Side-chain edits in a minibinder against an Anaerolineae lipocalin-like domain-containing protein

Target sequence: MPAQPIPPDDVFLGTWVLQPAQSQYAFGQPPKTGTYQVSALGHQYRMDIRWTDASDNPFETAYQSTPDGVVYPFEGSPAVDAVCTTRVDERTLDSVSYKGDVEIAHARRVLSEDGQSMAVTQSGITPEGKTFHNVSVYKKQ

Starting binder, 68 residues: MPEKTLEEFVAELRREAERIIRERRRRRGRRSEERDRAIVEYAMFLFMFLKLDVPTVLKELRRLLRRQ

Computed backbone of the complex, before any changes:
Amino acid sequence: MPAQPIPPDDVFLGTWVLQPAQSQYAFGQPPKTGTYQVSALGHQYRMDIRWTDASDNPFETAYQSTPDGVVYPFEGSPAVDAVCTTRVDERTLDSVSYKGDVEIAHARRVLSEDGQSMAVTQSGITPEGKTFHNVSVYKKQ
Amino acid sequence: MPEKTLEEFVAELRREAERIIRERRRRRGRRSEERDRAIVEYAMFLFMFLKLDVPTVLKELRRLLRRQ
């Protein structure tokens, strides 16, 4: 099936502001601040991301994703070769990150019923073979 | 005001990691180098994926390299 344009009323579009106090990291610490600006670029999401880490270092980056369940090359990070983003349902996006053919990470983004909050669960496996699960909570601005 | 882009910061982390790997190669031989590089790639991934702070990334990198 050809990819469909992102609708202008897509529930993920908008500016999402990190809520560190509501976020729960099993590994590491949430950033002190963060924003995800999610916009539509044809049939892709474009994410413009800014954050300040727990040690007060500011960062910004941007990338695009196509939510069609197809594996695409990813050049936004030297640690990730490819990403597959899937729209699971109206309020749920899954992304799987690969290095080579190996799944190294998974992110699930779930919107609340009223569309004003987003929980992002990030998981993977440490070199010691332990899983980690971090939850970041965002509020729509 | 930030003095570094994300790309510059990643480059700095890679240089530090390479310095550690070269020192370990001298002590432990070439075989450890391949595993050390895989660990570095994983640590860089965790930094990017989870937006971990720099001291946490460096601590984990040093811990992982020492456990080999």

The site combined the target's strands, including W51, F59, A105, Q122 and F132, with loops carrying F27, S55, A79 and P127. The three-helix binder met it through its middle helix, the loop after it and both flanking helices. All structures here were computed, and the outcomes reflect predictions rather than measured affinities. Each variant carried one edit to the parent sequence, the best binder up to that point.

1. D53->V replaced a binder loop aspartate that touched target D53 and A54 and hydrogen-bonded to target S55. The predicted interaction suffered. No reliable pose emerged, so new contacts could not be assigned. Valine's side chain cannot hydrogen-bond, and its branching may also have suited the loop poorly.

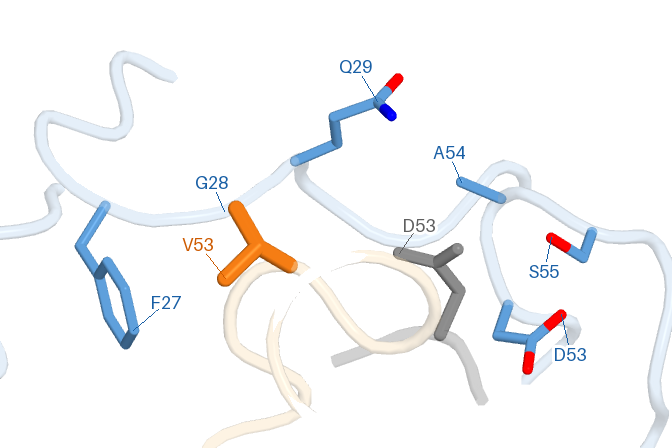
D53->V overlaid on the parent's pose near target D53, A54 and S55, with the old side chain gray, the new one orange and target residues blue. Dashes in these pictures mark polar contacts in a single prediction; only those that persist from model to model count as bonds in the text.

2. L64->I altered a third-helix leucine lying against target P127 and E128. The complex was predicted to be tighter, and this variant became the parent sequence. I64 touched only P127, while binder F45 shifted from target A79 and V80 to F132, and binder D53 added a hydrogen bond to the target's S55 backbone. The different branching may have let the binder settle better.

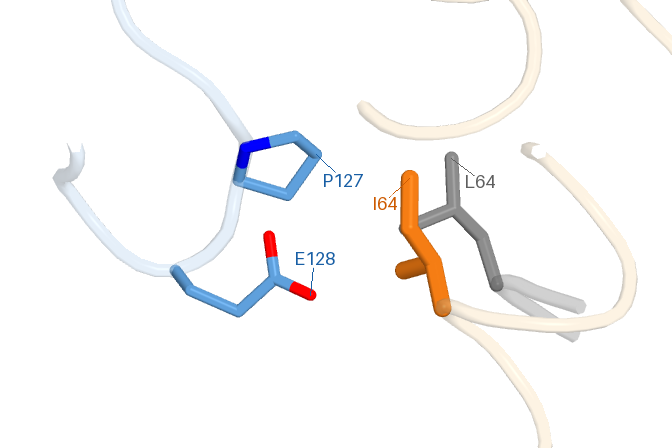
L64->I beside target P127 and E128.

3. E3->R reversed the charge of a residue near the binder's N-terminus that only grazed target P58. With this edit, the binder was expected to track the parent closely. R3 found no lasting partner, suggesting that charge mattered little here.

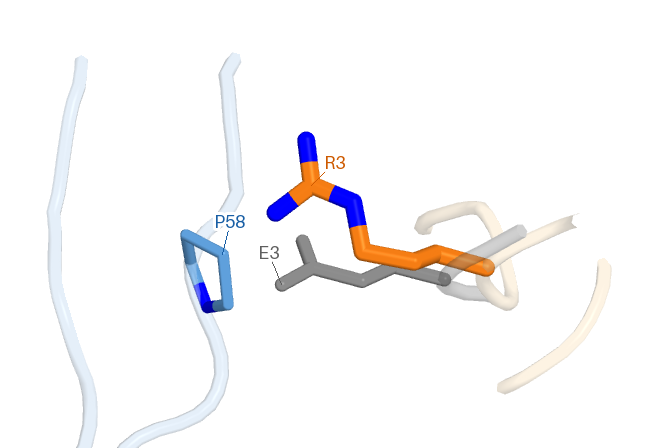
E3->R near target P58.

4. E3->Y put an aromatic ring at the same position, on the fringe of target P58. The predicted interaction was essentially unaffected. Y3 rested against P58, but such a peripheral contact apparently added little.

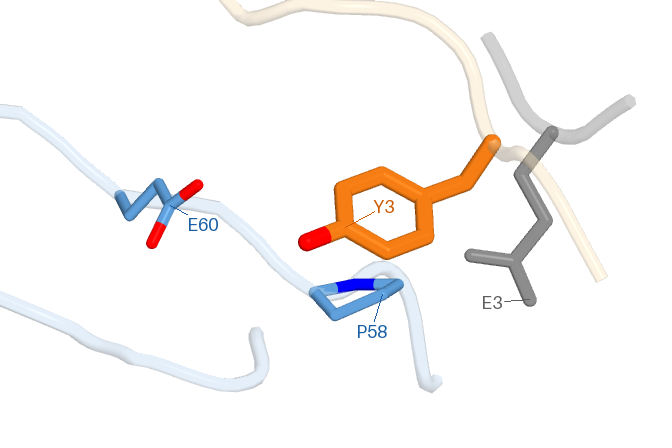
E3->Y near target P58 and E60.

5. E60->Q neutralized a third-helix glutamate lying against target F27. The modelled complex was looser than the parent's. Q60 still touched F27, but binder L6, Y42 and F45 lost contact with target W51, T126 and F132, respectively, as other contacts formed. The negative charge may have helped position the binder, although no salt bridge to the target explained it.

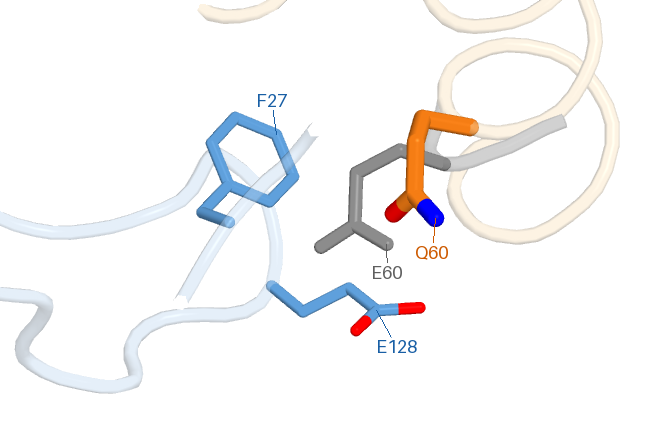
E60->Q with target F27 and E128.

6. E60->D shortened that side chain beside target F27 while keeping its charge. The binder was predicted to perform about as well as the parent. D60 retained the contact, suggesting that charge counted for more than length.

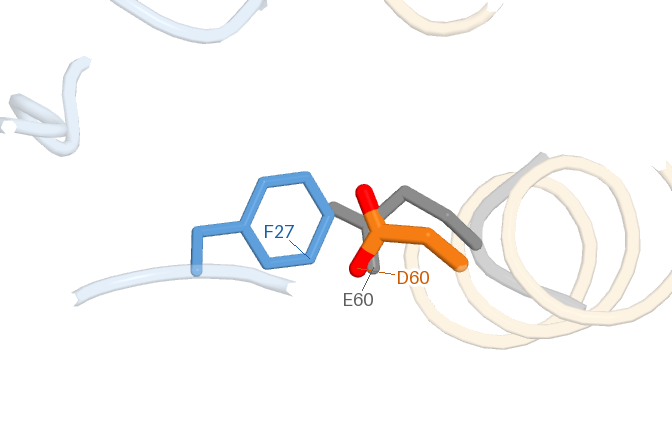
E60->D beside target F27.

7. E3->K placed a lysine where the glutamate had brushed target P58. The computed interaction showed no real change. K3 leaned on P58, again suggesting that this contact was of little value.

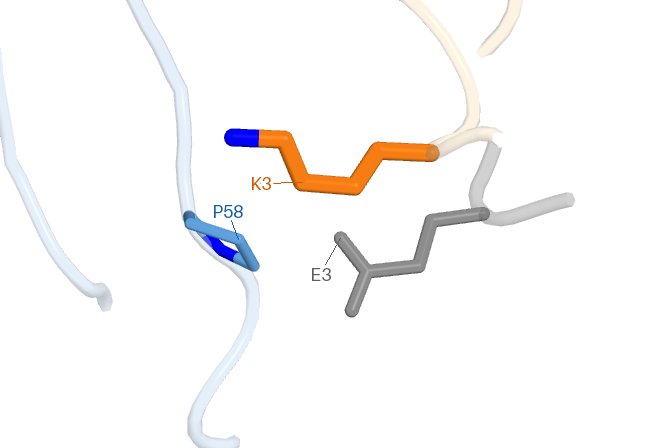
E3->K near target P58.

8. F9->W enlarged a first-helix ring that contacted target N57 and F59. The complex was likely no different from the parent's in predicted strength. W9 kept both partners, so the extra bulk seemed to fit without finding anything new.

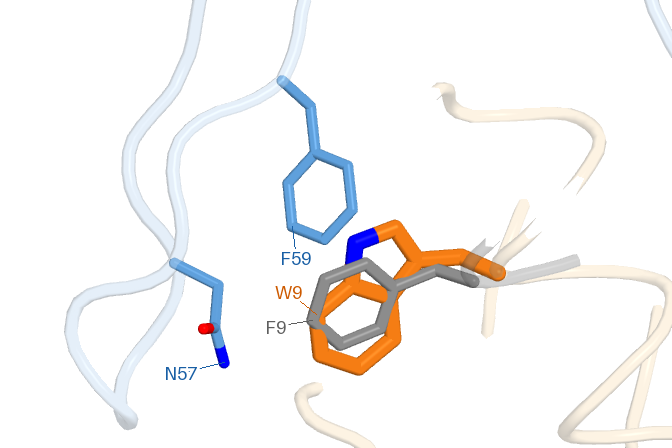
F9->W with target N57 and F59.

9. F9->E exchanged the same ring, against target N57 and F59, for an acidic side chain. This binder was expected to keep pace with the parent. E9 touched only F59, so an aromatic residue appeared dispensable here.

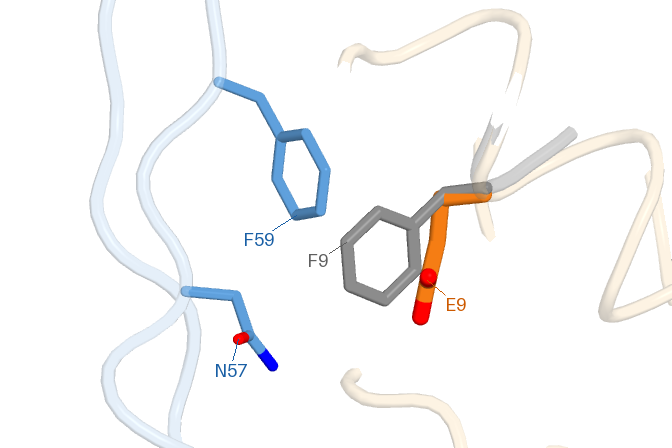
F9->E with target N57 and F59.

10. F47->N replaced a middle-helix phenylalanine resting on target F59 with a small amide. The predicted interaction suffered. N47 made no persistent target contact, and binder F45 lost target F132. Unlike the ring at binder position 9, this one seemed important for covering F59.

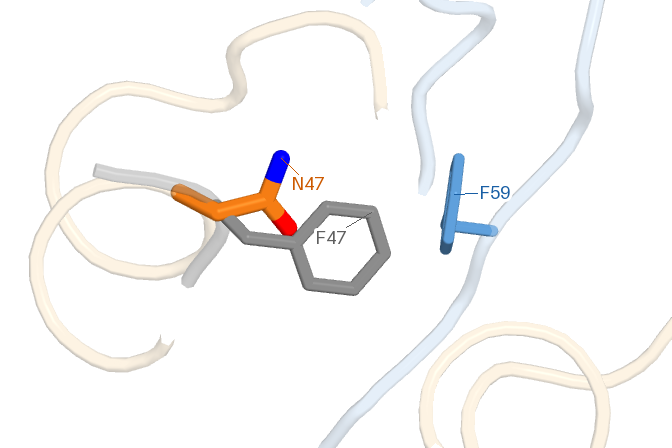
F47->N near target F59.

11. D53->N removed the charge from the binder aspartate that touched target D53, A54 and S55 and hydrogen-bonded to the side chain and backbone of S55. The complex was predicted to be looser. N53 preserved those bonds but lost packing against target D53 and S55. Together with the valine variant, this suggested that the loop depended on the carboxylate itself.

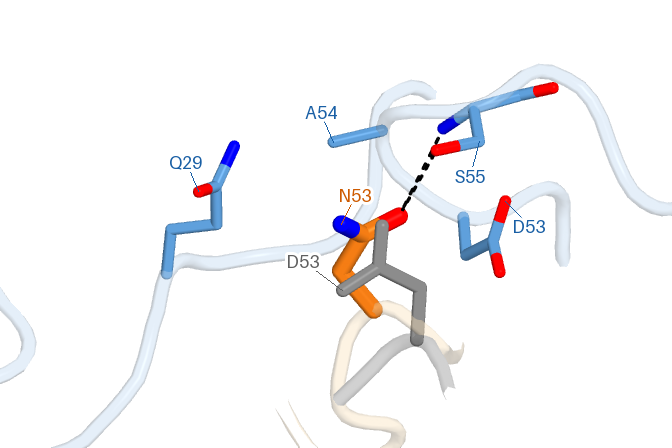
D53->N with target D53, A54 and S55.

12. L52->Q made a binder loop residue polar where it lay against target F27 and G28. The binder was expected to match the parent. Q52 kept both contacts and hydrogen-bonded to the backbone of target Q29, perhaps offsetting its lower hydrophobicity.

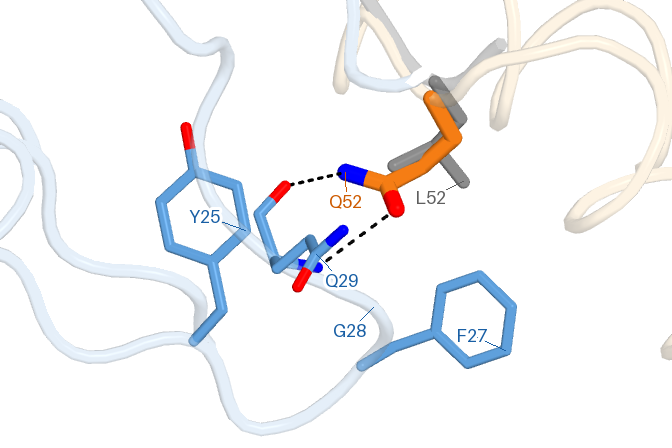
L52->Q with target F27, G28 and Q29.

13. E33->P changed a glutamate early in the middle helix that had no consistent target partner. The predicted interaction benefited, and the edit was carried into the parent sequence. P33 had no lasting partner either, so contacts did not explain the gain. Proline often suits the first turn of a helix and may have steadied this one.

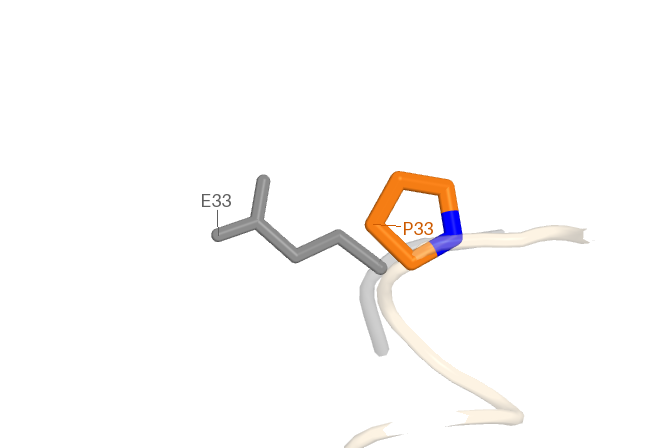
E33->P, with no target residue close enough to be drawn.

14. M48->I put a branched side chain in place of a middle-helix methionine touching target S77 and P78. The modelled complex was about as tight as the parent's. I48 touched P78 and A79, while binder E41 lost a salt bridge to target K99. This target loop seemed to accept either hydrophobic shape.

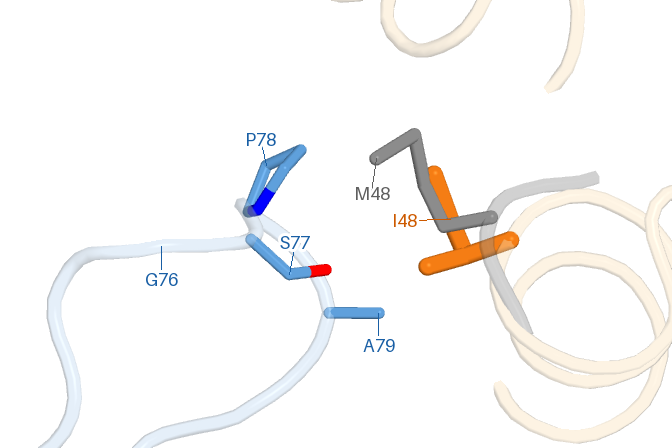
M48->I beside target S77, P78 and A79.

15. L6->A trimmed a first-helix leucine that contacted target W51 and F59. The binder was predicted to stay level with the parent. A6 still touched W51, and the backbones of binder K4 and A6 hydrogen-bonded to that of target E60. These bonds may have compensated for the lost F59 contact.

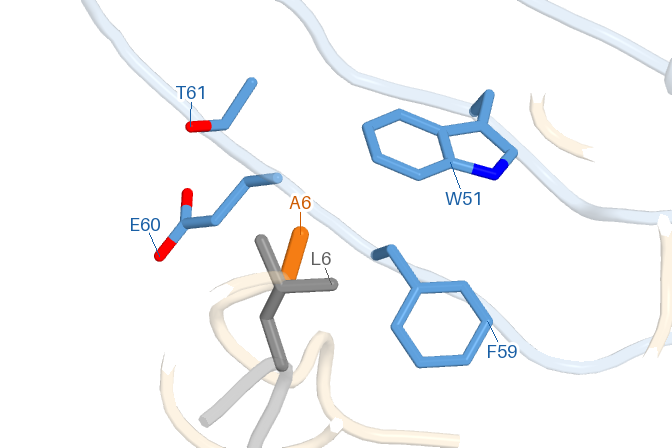
L6->A with target W51, F59 and E60.

16. Y42->F removed the hydroxyl from a middle-helix tyrosine lying against target T126 and P127. The computed interaction improved, and this variant became the parent sequence. F42 kept both partners and also reached target F27 and F132. Without a polar tip to bury, the ring probably fitted more easily among these aromatic residues.

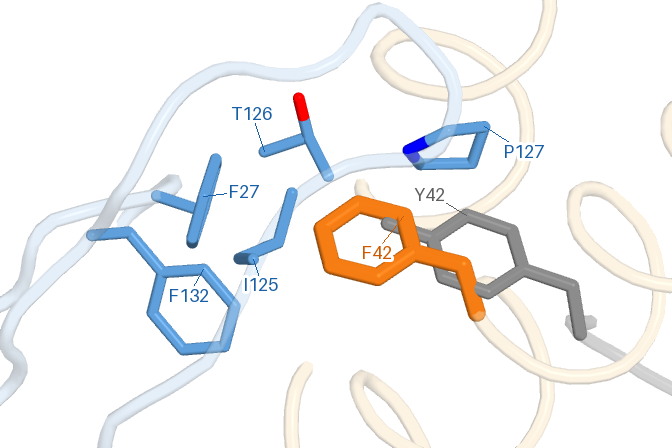
Y42->F among target F27, T126, P127 and F132.

17. L6->N introduced an amide where the leucine met target W51 and F59. The complex was predicted to be looser than the parent's. N6 hydrogen-bonded to the backbone of target E60 but lost both aromatic partners. Since alanine had retained W51, some nonpolar contact here seemed to matter more than size.

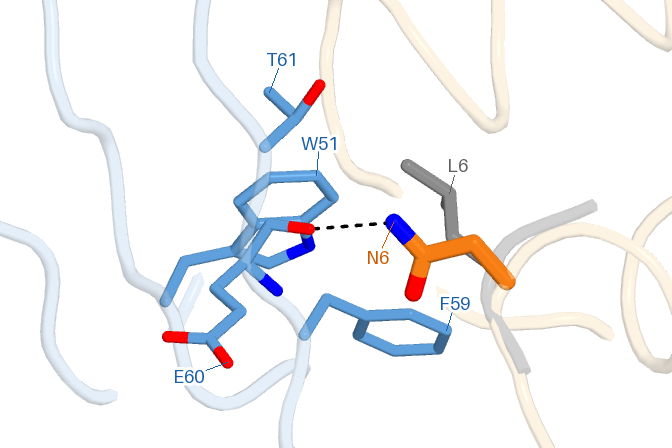
L6->N with target W51, F59 and E60.

18. E41->D shortened a middle-helix glutamate that touched target K99. The binder was expected to track the parent closely. D41 formed a salt bridge with K99, while binder F49 lost target A105 and met S77. The ion pair may have gained little because it competed with water.

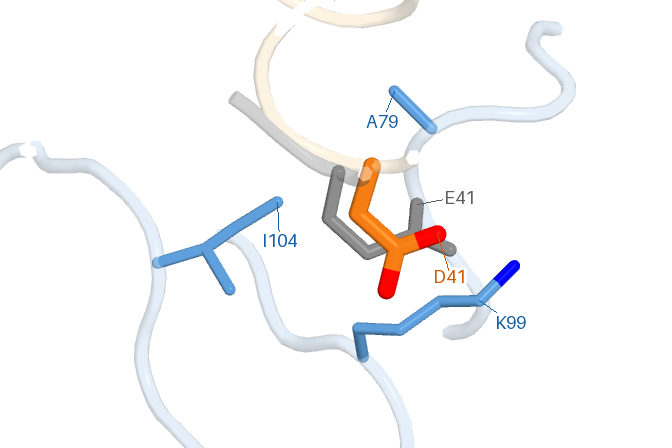
E41->D beside target K99.

19. T56->S removed a methyl group from a third-helix residue that just brushed target G28. The predicted interaction was effectively unchanged. S56 grazed G28 in the same way, so the methyl apparently contributed little.

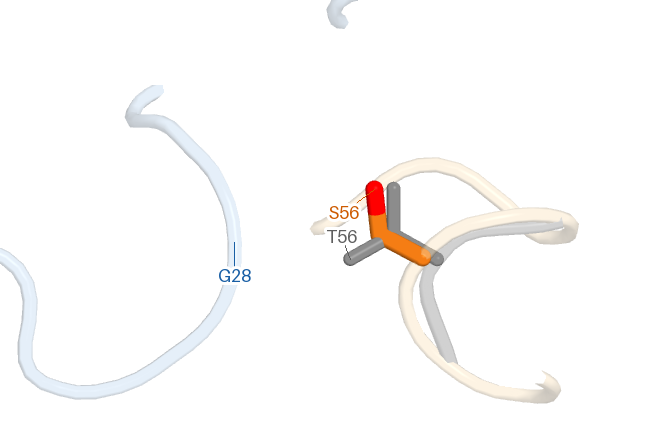
T56->S near target G28.

The best design combined L64->I, E33->P and Y42->F. It was predicted to bind far better than the starting binder, with a confidently modelled interface.

Final sequence: MPEKTLEEFVAELRREAERIIRERRRRRGRRSPERDRAIVEFAMFLFMFLKLDVPTVLKELRRILRRQ

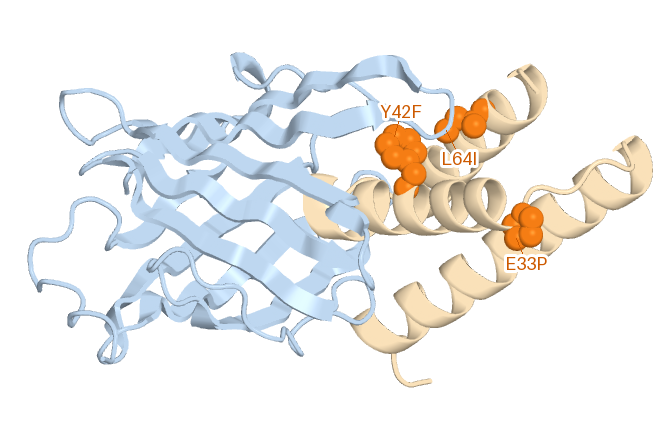
The final complex, with the target pale blue, the binder pale orange and side chains that differ from the start as orange spheres.

The predictions favored a hydrophobic middle helix, with phenylalanine rather than tyrosine at binder position 42, among target F27, P127 and F132, and with binder F47 covering target F59. Binder F45, L46, F49 and L50 extended this face across target F27, A105 and Q122, although they were never edited. Around it, the models preferred isoleucine at binder position 64 against target P127, aspartate at 53 against target S55, an acidic residue at 60, a nonpolar one at 6 and, away from the interface, proline at 33.

Binder positions 3, 9, 41, 48, 52 and 56 tolerated the edits tried, and a new hydrogen bond or salt bridge did not guarantee a predicted gain. The edits to avoid, by these predictions, were those that put asparagine at binder position 6 or 47, against the target's aromatic surface, or removed the negative charge at 53 or 60.